Editing a nanobody against LptA

The target is the lipopolysaccharide export system protein LptA from Corallincola.

Target sequence: MNLKNRFTFSLVGLLLTTSASLSAVESDFNKEVRVDAKRQSIDIQKGIISFFDDVTVNQGTLQIFADTLQVEQSAGAGKEVLIAVGKPAKFSQVLESGQKMHAEAAEIRYRLADNTIQLTGAAVLTQQDSVVKGETIHYDIAKQKMVAESGTDKDDRVTTIFLPEQLQQQLGESKE

Starting nanobody, numbered sequentially along the chain: EVQLVESGGGLVQAGGSLRLSCVASGITSGLNSMAWYRQPPGNERDWVATIFRRILSYADSVKGRFTVSRDNAKNTLYLQMNSLEPEDTATYYCWDEKNEIWGQGTLVTVSS

Computed backbone of the complex, before any changes:
């Protein structure tokens, strides 16, 4: 359906209320995933492509930096899982508010099918003045939601602040 | 029955551009797992770029200069090569991962 053309013919202000960015600006998760690395290795039987040495992933404003990256294809087309490992691996994205979100962990797992990121191993997520730390952080790229968890060790702790969708929505709405 | 035929190679001056094509016959499921490799004279074959579904990947040596793409309607894989350097001189090969088939290659010579 071409909502923009239909609304353009009617000349109704709803053109400004239909995520007008659909035809002018494409969200990160709809864009192609680009991987840059020094070396690639393919295991056809396991369905794994591995990248080595200063690996960079780009998808619109979404960026991952790591020492290695594996792409697992076993779940089928469109369900690939990107597994980035580093010391630390780093993630960033520009949010709808215009603010840049940063995260780091030992492992970053990006599931393309549902546009979710799992940060594991001394995970830290930083957004403006908010910091969340834990063993594991789950982040939904499209909804900009996150949940932090402690590890299983008795001495593990979570430094948790709510960075809920409501706070991001509130900040986006009031900011400008 | 899968066959890959590269074309578009030739002589070009440094700083110039070329577009290589790889026509794939016998592939009916789309060009979802294919790569470009190159073999410089007297050297081993090096990885250049890969298309894997919606993931595009590049060797650091061609980053920002080369672009891999596909046209599934024409069953053709492309390599757009910009800002060519003499070190890009090589025979370029198309490779289909699933069937493990190579094309015959197309020679690119970049003169200084």
């Amino acid at each position: 359906m071409n909502l923009k053309n239909r609304f353009t013919f009617s000349l109704v202000g709803l053109l400004l209320t239909t995520s007008a960015s659909l035809s002018a600006v494409e969200s990160d998760f709809n864009k192609e995933v680009r991987v840059d690395a020094k070396r690639q290795s393919i295991d056809i039987q396991k369905g794994i492509i591995s990248f080595f040495d200063d690996v960079t992933v780009n998808q619109g404003t979404l960026q991952i930096f790591a020492d290695t990256l594996q792409v697992e294809q076993s779940a089928g087309a469109g369900k690939e899982v990107l597994i980035a490992v580093g010391k630390p691996a780093k993630f960033s994205q520009v949010l709808e508010s215009g603010q840049k979100m940063h995260a780091e962990a030992a492992e970053i797992r990006y599931r393309l099918a549902d546009n979710t990121i799992q940060l594991t191993g001394a995970a830290v997520l930083t957004q403006q003045d908010s910091v969340v730390k834990g063993e594991t952080i789950h982040y939904d790229i499209a909804k900009q939601k996150m949940v932090a968890e402690s590890g299983t060790d008795k001495d593990d702790r979570v430094t948790t602040i709510f960075l809920p969708e409501q706070l991001q929505q509130q900040l986006g709405e009031s900011k400008e | 029955e899968v066959q890959l035929v590269e074309s578009g190679g030739g002589l070009v001056q440094a700083g110039g551009s070329l577009r290589l094509s790889c026509v794939a016959s016998g592939i009916t499921s789309g060009l979802n797992s294919m790569a470009w490799y190159r073999q410089p004279p007297g050297n081993e074959r090096d990885w250049v770029a890969t298309i894997f579904r919606r993931i595009l990947s590049y060797a650091d040596s061609v980053k920002g200069r080369f672009t891999v793409s596909r046209d599934n309607a024409k069953n053709t894989l492309y390599l757009q090569m910009n800002s060519l350097e003499p070190e890009d001189t090589a025979t370029y090969y198309c490779w289909d991962e699933k069937n493990e088939i190579w094309g015959q290659g197309t020679l690119v010579t970049v003169s200084s």

All structures and binding effects described here are computed predictions, and none has been measured.

The first trial is Y58A, in the binder's CDR2. Tyr58 rests against target Arg34 and makes backbone hydrogen bonds with target Val35 and Ala37. The variant loses predicted affinity against the starting design, which remains the reference. Alanine keeps the backbone bonds but no longer packs on Arg34, so the ring probably adds useful contact.

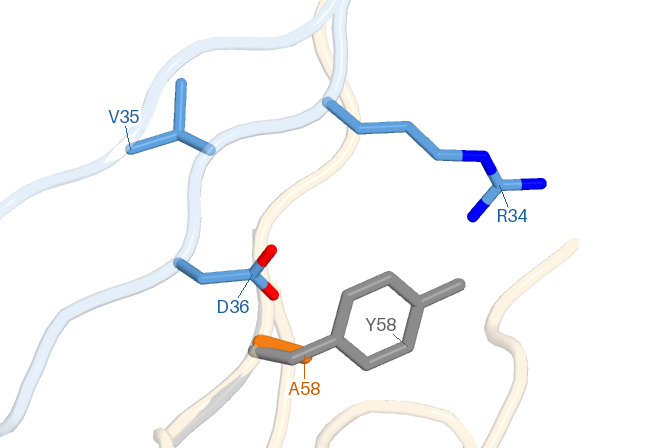
Y58A beside target Arg34, Val35 and Asp36, with the old side chain gray, the new one orange and target residues blue. Dashes in these pictures mark polar contacts in a single prediction; the text goes by what most predictions agree on, which may be fewer bonds.

E97I changes a CDR3 glutamate lying against target Ile42 and Ile44. Its predicted effect on binding is an improvement, and it becomes the reference. Ile97 touches only Ile42, but a nonpolar side chain likely suits this greasy patch better than a charge.

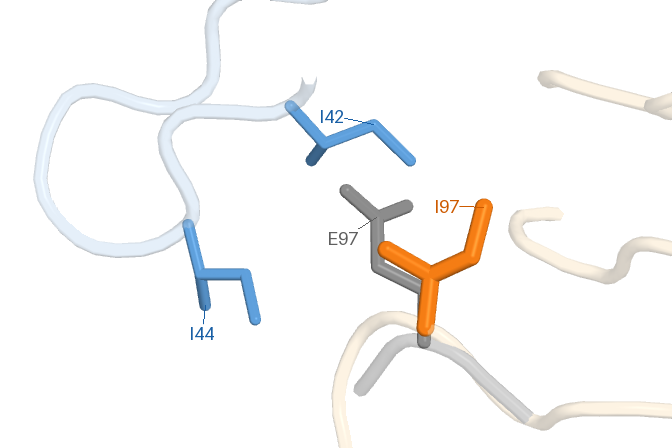
E97I with target Ile42 and Ile44.

Next comes L56S+Y58S+I97N. Binder Leu56, in CDR2, packs on target Glu32 and pairs its backbone with target Val33 and Val35, while Tyr58 and Ile97 cover target Arg34 and Ile42. The variant is predicted to associate far less readily than the reference. The pose shifts, the backbone bonds survive, Ser58 hydrogen-bonds to target Arg34 and Asp36, and Asn97 touches target Ile44. The new polar contacts apparently cannot replace the lost packing, though no single edit can be blamed.

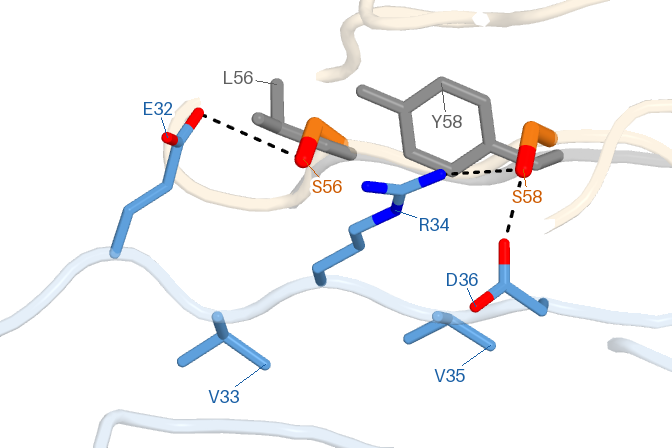
Y58S and L56S along target Glu32 to Asp36, with the old binder laid onto the new pose.

F52M+L56M+Y58N alters Phe52, a CDR2 residue against target Ile49, Val71 and Gln73, along with the residues covering target Glu32 and Arg34. These edits leave predicted binding about as it is, so the reference stays. Met52 loses Val71, Met56 keeps Glu32, and Asn58 keeps only its backbone bonds. Either the ring at 58 is replaceable or the other edits offset its loss.

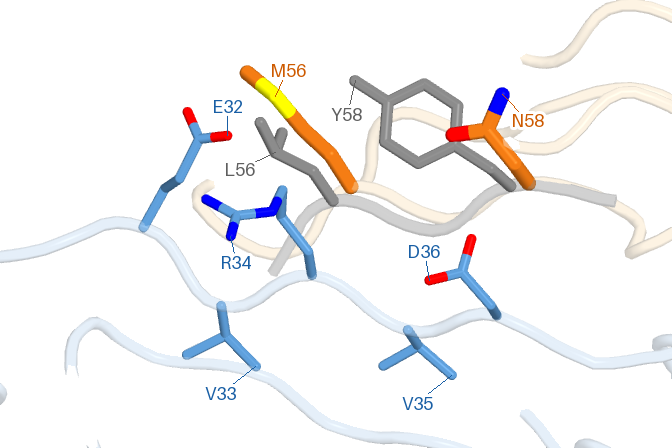
L56M and Y58N along target Glu32 to Asp36.

R54E reverses the charge of CDR2 Arg54, which hydrogen-bonds to the backbone of target Phe29 and Lys31 and pairs its own backbone with target Val33. Predicted affinity drops sharply. No reliable bound arrangement emerges, so new contacts cannot be read. A plausible reason is that glutamate cannot donate hydrogen bonds to backbone carbonyls and is repelled by nearby target Glu80.

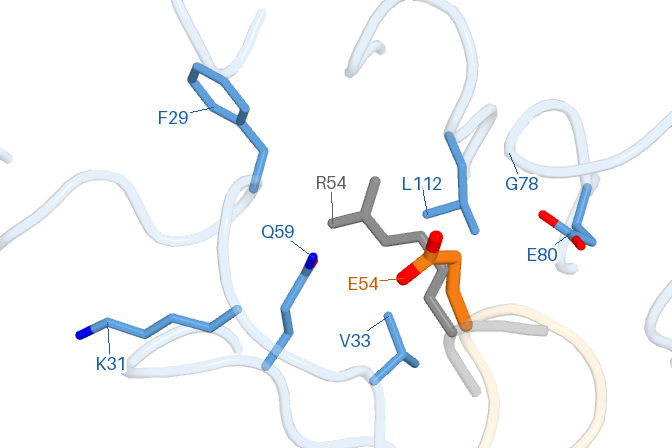
R54E with target residues including Phe29, Lys31, Val33 and Glu80.

Y58F removes the hydroxyl from the binder ring lying on target Arg34. Judged against the reference, its computed effect is neutral. Phenylalanine keeps the packing and both backbone bonds, which suggests the hydroxyl adds little.

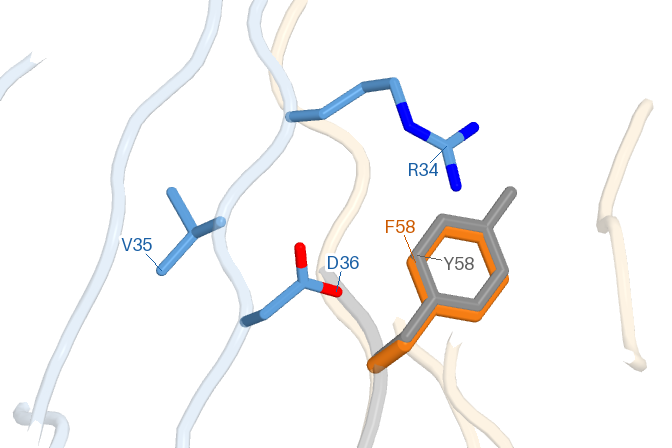
Y58F with target Arg34, Val35 and Asp36.

L56H replaces the leucine against target Glu32. The variant is expected to associate about as readily as the reference. His56 keeps the existing contacts and adds a hydrogen bond to Glu32, which may only repay the cost of displacing water.

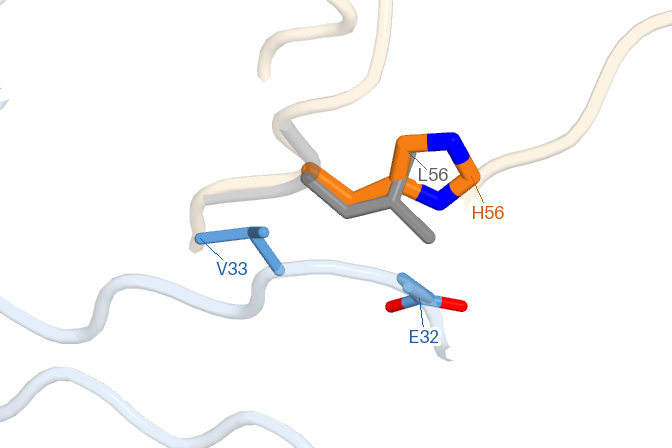
L56H with target Glu32 and Val33.

F52I puts a branched side chain in place of the ring against target Ile49, Val71 and Gln73. The edit strengthens predicted binding and joins E97I in the reference. Ile52 touches Ile49 and Gln73, binder Ile55 loses Val71, and binder framework Tyr37 gains a hydrogen bond to target Gln40. The smaller residue may let the surfaces settle together better, though the contacts leave this uncertain.

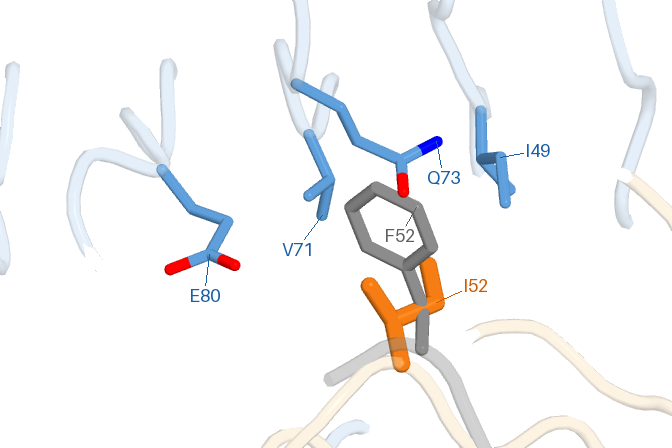
F52I with target Ile49, Val71, Gln73 and Glu80.

R54Q+Y58A+I97V changes the binder residues that bond to the backbone of target Phe29 and pack on target Arg34 and Ile42. The result is a loss of predicted affinity. Gln54 and Ala58 keep only their backbone pairing, while Val97 touches target Ile42 and Ile49. Y58A was already unfavorable alone, so the cost of the other edits is unknown.

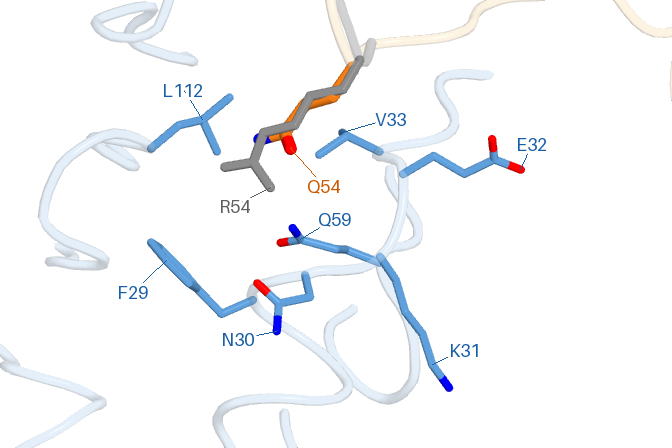
R54Q with target residues including Phe29, Lys31 and Val33.

S33H enlarges a CDR1 serine that only grazes target Gln73. Its modelled effect on binding is neutral. His33 hydrogen-bonds to Gln73, another added polar contact with no evident benefit.

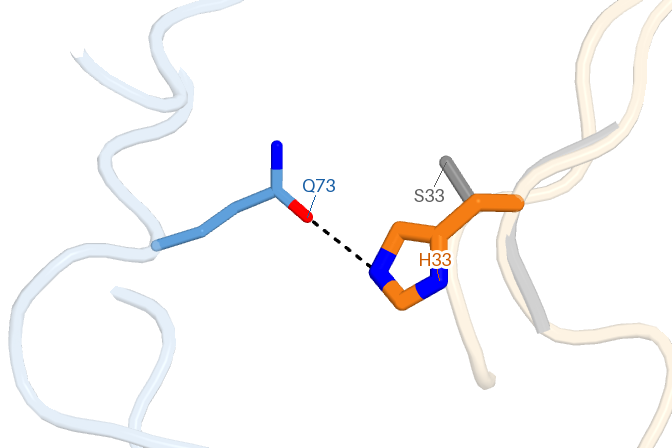
S33H with target Gln73, the old binder laid onto the new pose.

E100L replaces the CDR3 glutamate resting on target Ile44. The variant is predicted to associate less readily than the reference. Leu100 still touches Ile44, so the contacts do not explain the loss. This position may be exposed enough to prefer a polar tip.

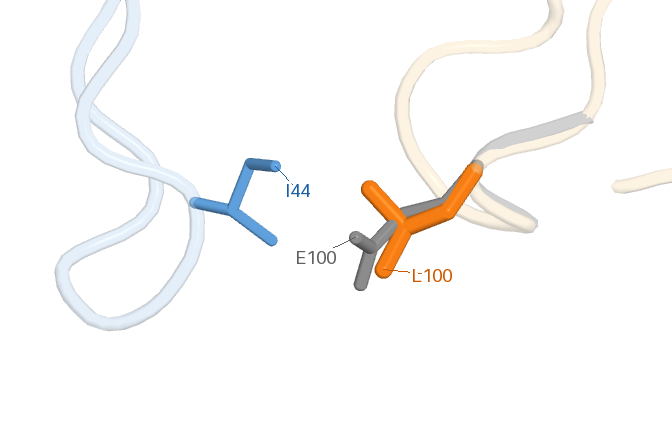
E100L with target Ile44.

E100Q swaps that same glutamate on target Ile44 for its amide. It leaves predicted binding unchanged and is set aside. Gln100 keeps the contact, suggesting that polarity matters here more than charge.

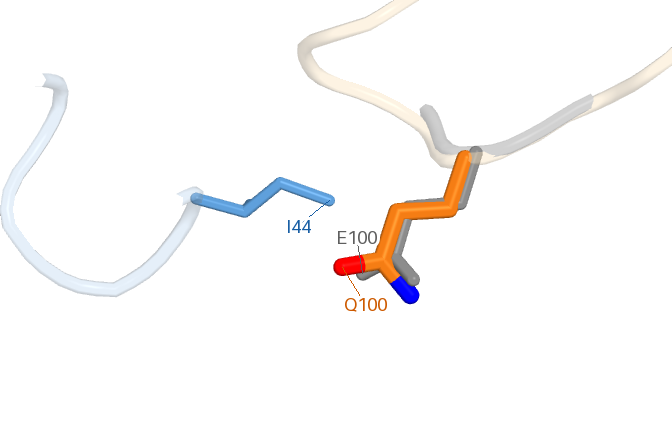
E100Q with target Ile44.

R53Y changes CDR2 Arg53, which lies over target Ala77 and Gly78 and forms a salt bridge with target Glu80. Predicted affinity falls. Tyr53 packs on all three but cannot form the salt bridge, the likely source of the loss.

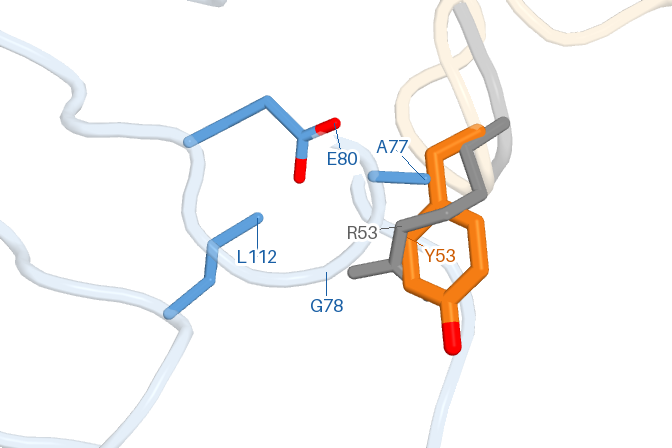
R53Y with target Ala77, Gly78, Glu80 and Leu112.

I55F enlarges the CDR2 isoleucine sitting among target Val33, Glu80 and Leu112. Its computed effect is a reduction in binding. Phe55 additionally reaches target Val71 and Leu82, but binder Tyr37 loses its bond to target Gln40. The ring may be too bulky, disturbing the fit elsewhere.

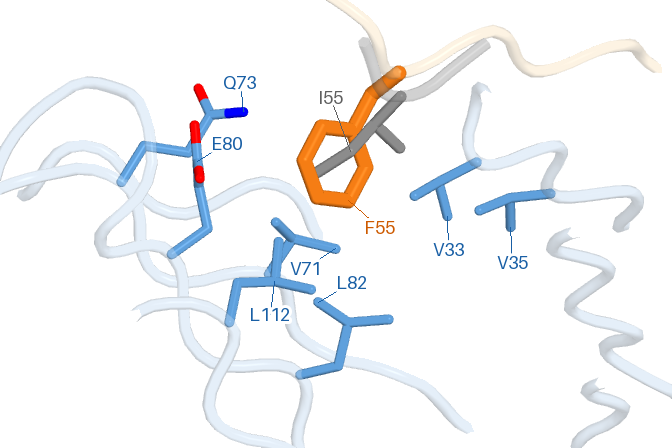
I55F with target residues including Val33, Val71, Leu82 and Leu112.

R54K+S57A+E100Q changes the arginine bonded to the backbone of target Phe29, a CDR2 serine against target Val35 and Phe51, and the glutamate on target Ile44. The variant is predicted to associate more readily and becomes the reference. All three positions keep their contacts, binder Ser33 bonds to target Gln73, and binder Ile52 reaches target Val71. Lysine preserves the positive charge, and alanine plausibly suits its nonpolar neighbors. Since E100Q was neutral alone, the gain probably involves R54K, S57A or both.

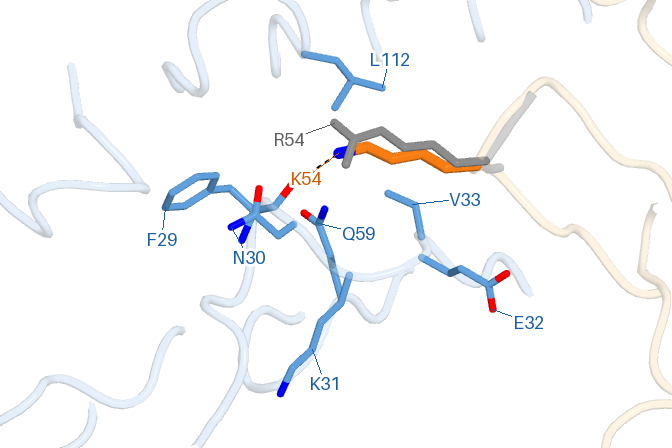
R54K with target residues including Phe29, Lys31 and Val33.

I52F restores the ring where binder Ile52 touches target Ile49, Val71 and Gln73. This weakens predicted binding, and the reference stays. Phe52 adds contact with target Glu80, but binder Ser33, Arg53 and Ile55 each lose a contact, again suggesting that the ring crowds this site.

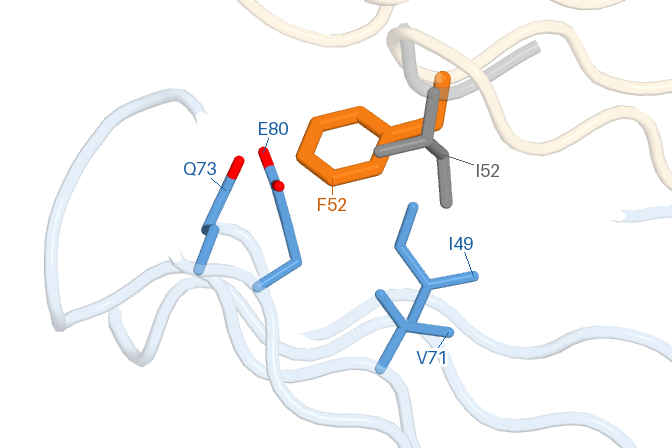
I52F with target Ile49, Val71, Gln73 and Glu80.

The best design carries F52I+R54K+S57A+E97I+E100Q. It is predicted to bind far better than the start, with a confidently modelled interface.

Final sequence: EVQLVESGGGLVQAGGSLRLSCVASGITSGLNSMAWYRQPPGNERDWVATIIRKILAYADSVKGRFTVSRDNAKNTLYLQMNSLEPEDTATYYCWDIKNQIWGQGTLVTVSS

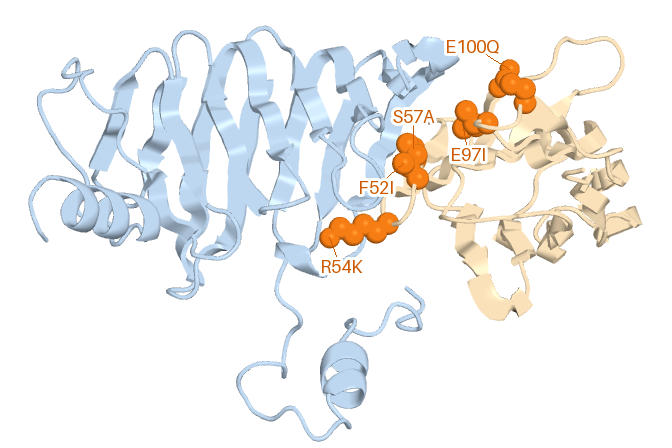
The final complex, with the target pale blue, the binder pale orange and side chains that differ from the start as orange spheres.

The predictions favor a binder whose CDR2 pairs as a strand with target Val33 to Ala37, supported by binder Tyr37, Trp47 and Thr50 around target Gln40. On the binder, they favor arginine at 53 for target Glu80, and lysine or arginine at 54 for the backbone of target Phe29. Isoleucine suits 52 and 55 near target Val71, as well as 97 against target Ile42. Alanine fits at 57, although it was never tried alone. An aromatic ring at 58 covers target Arg34, position 56 tolerates leucine or histidine, and 100 prefers glutamate or glutamine to leucine.

The predictions argue against a negative charge at 54, phenylalanine at 52 or 55, giving up the salt bridge at 53, and trimming 58 to alanine. Extra hydrogen bonds from 33 or 56 bring no predicted gain, and a side chain that touches more of the target does not necessarily fit it better.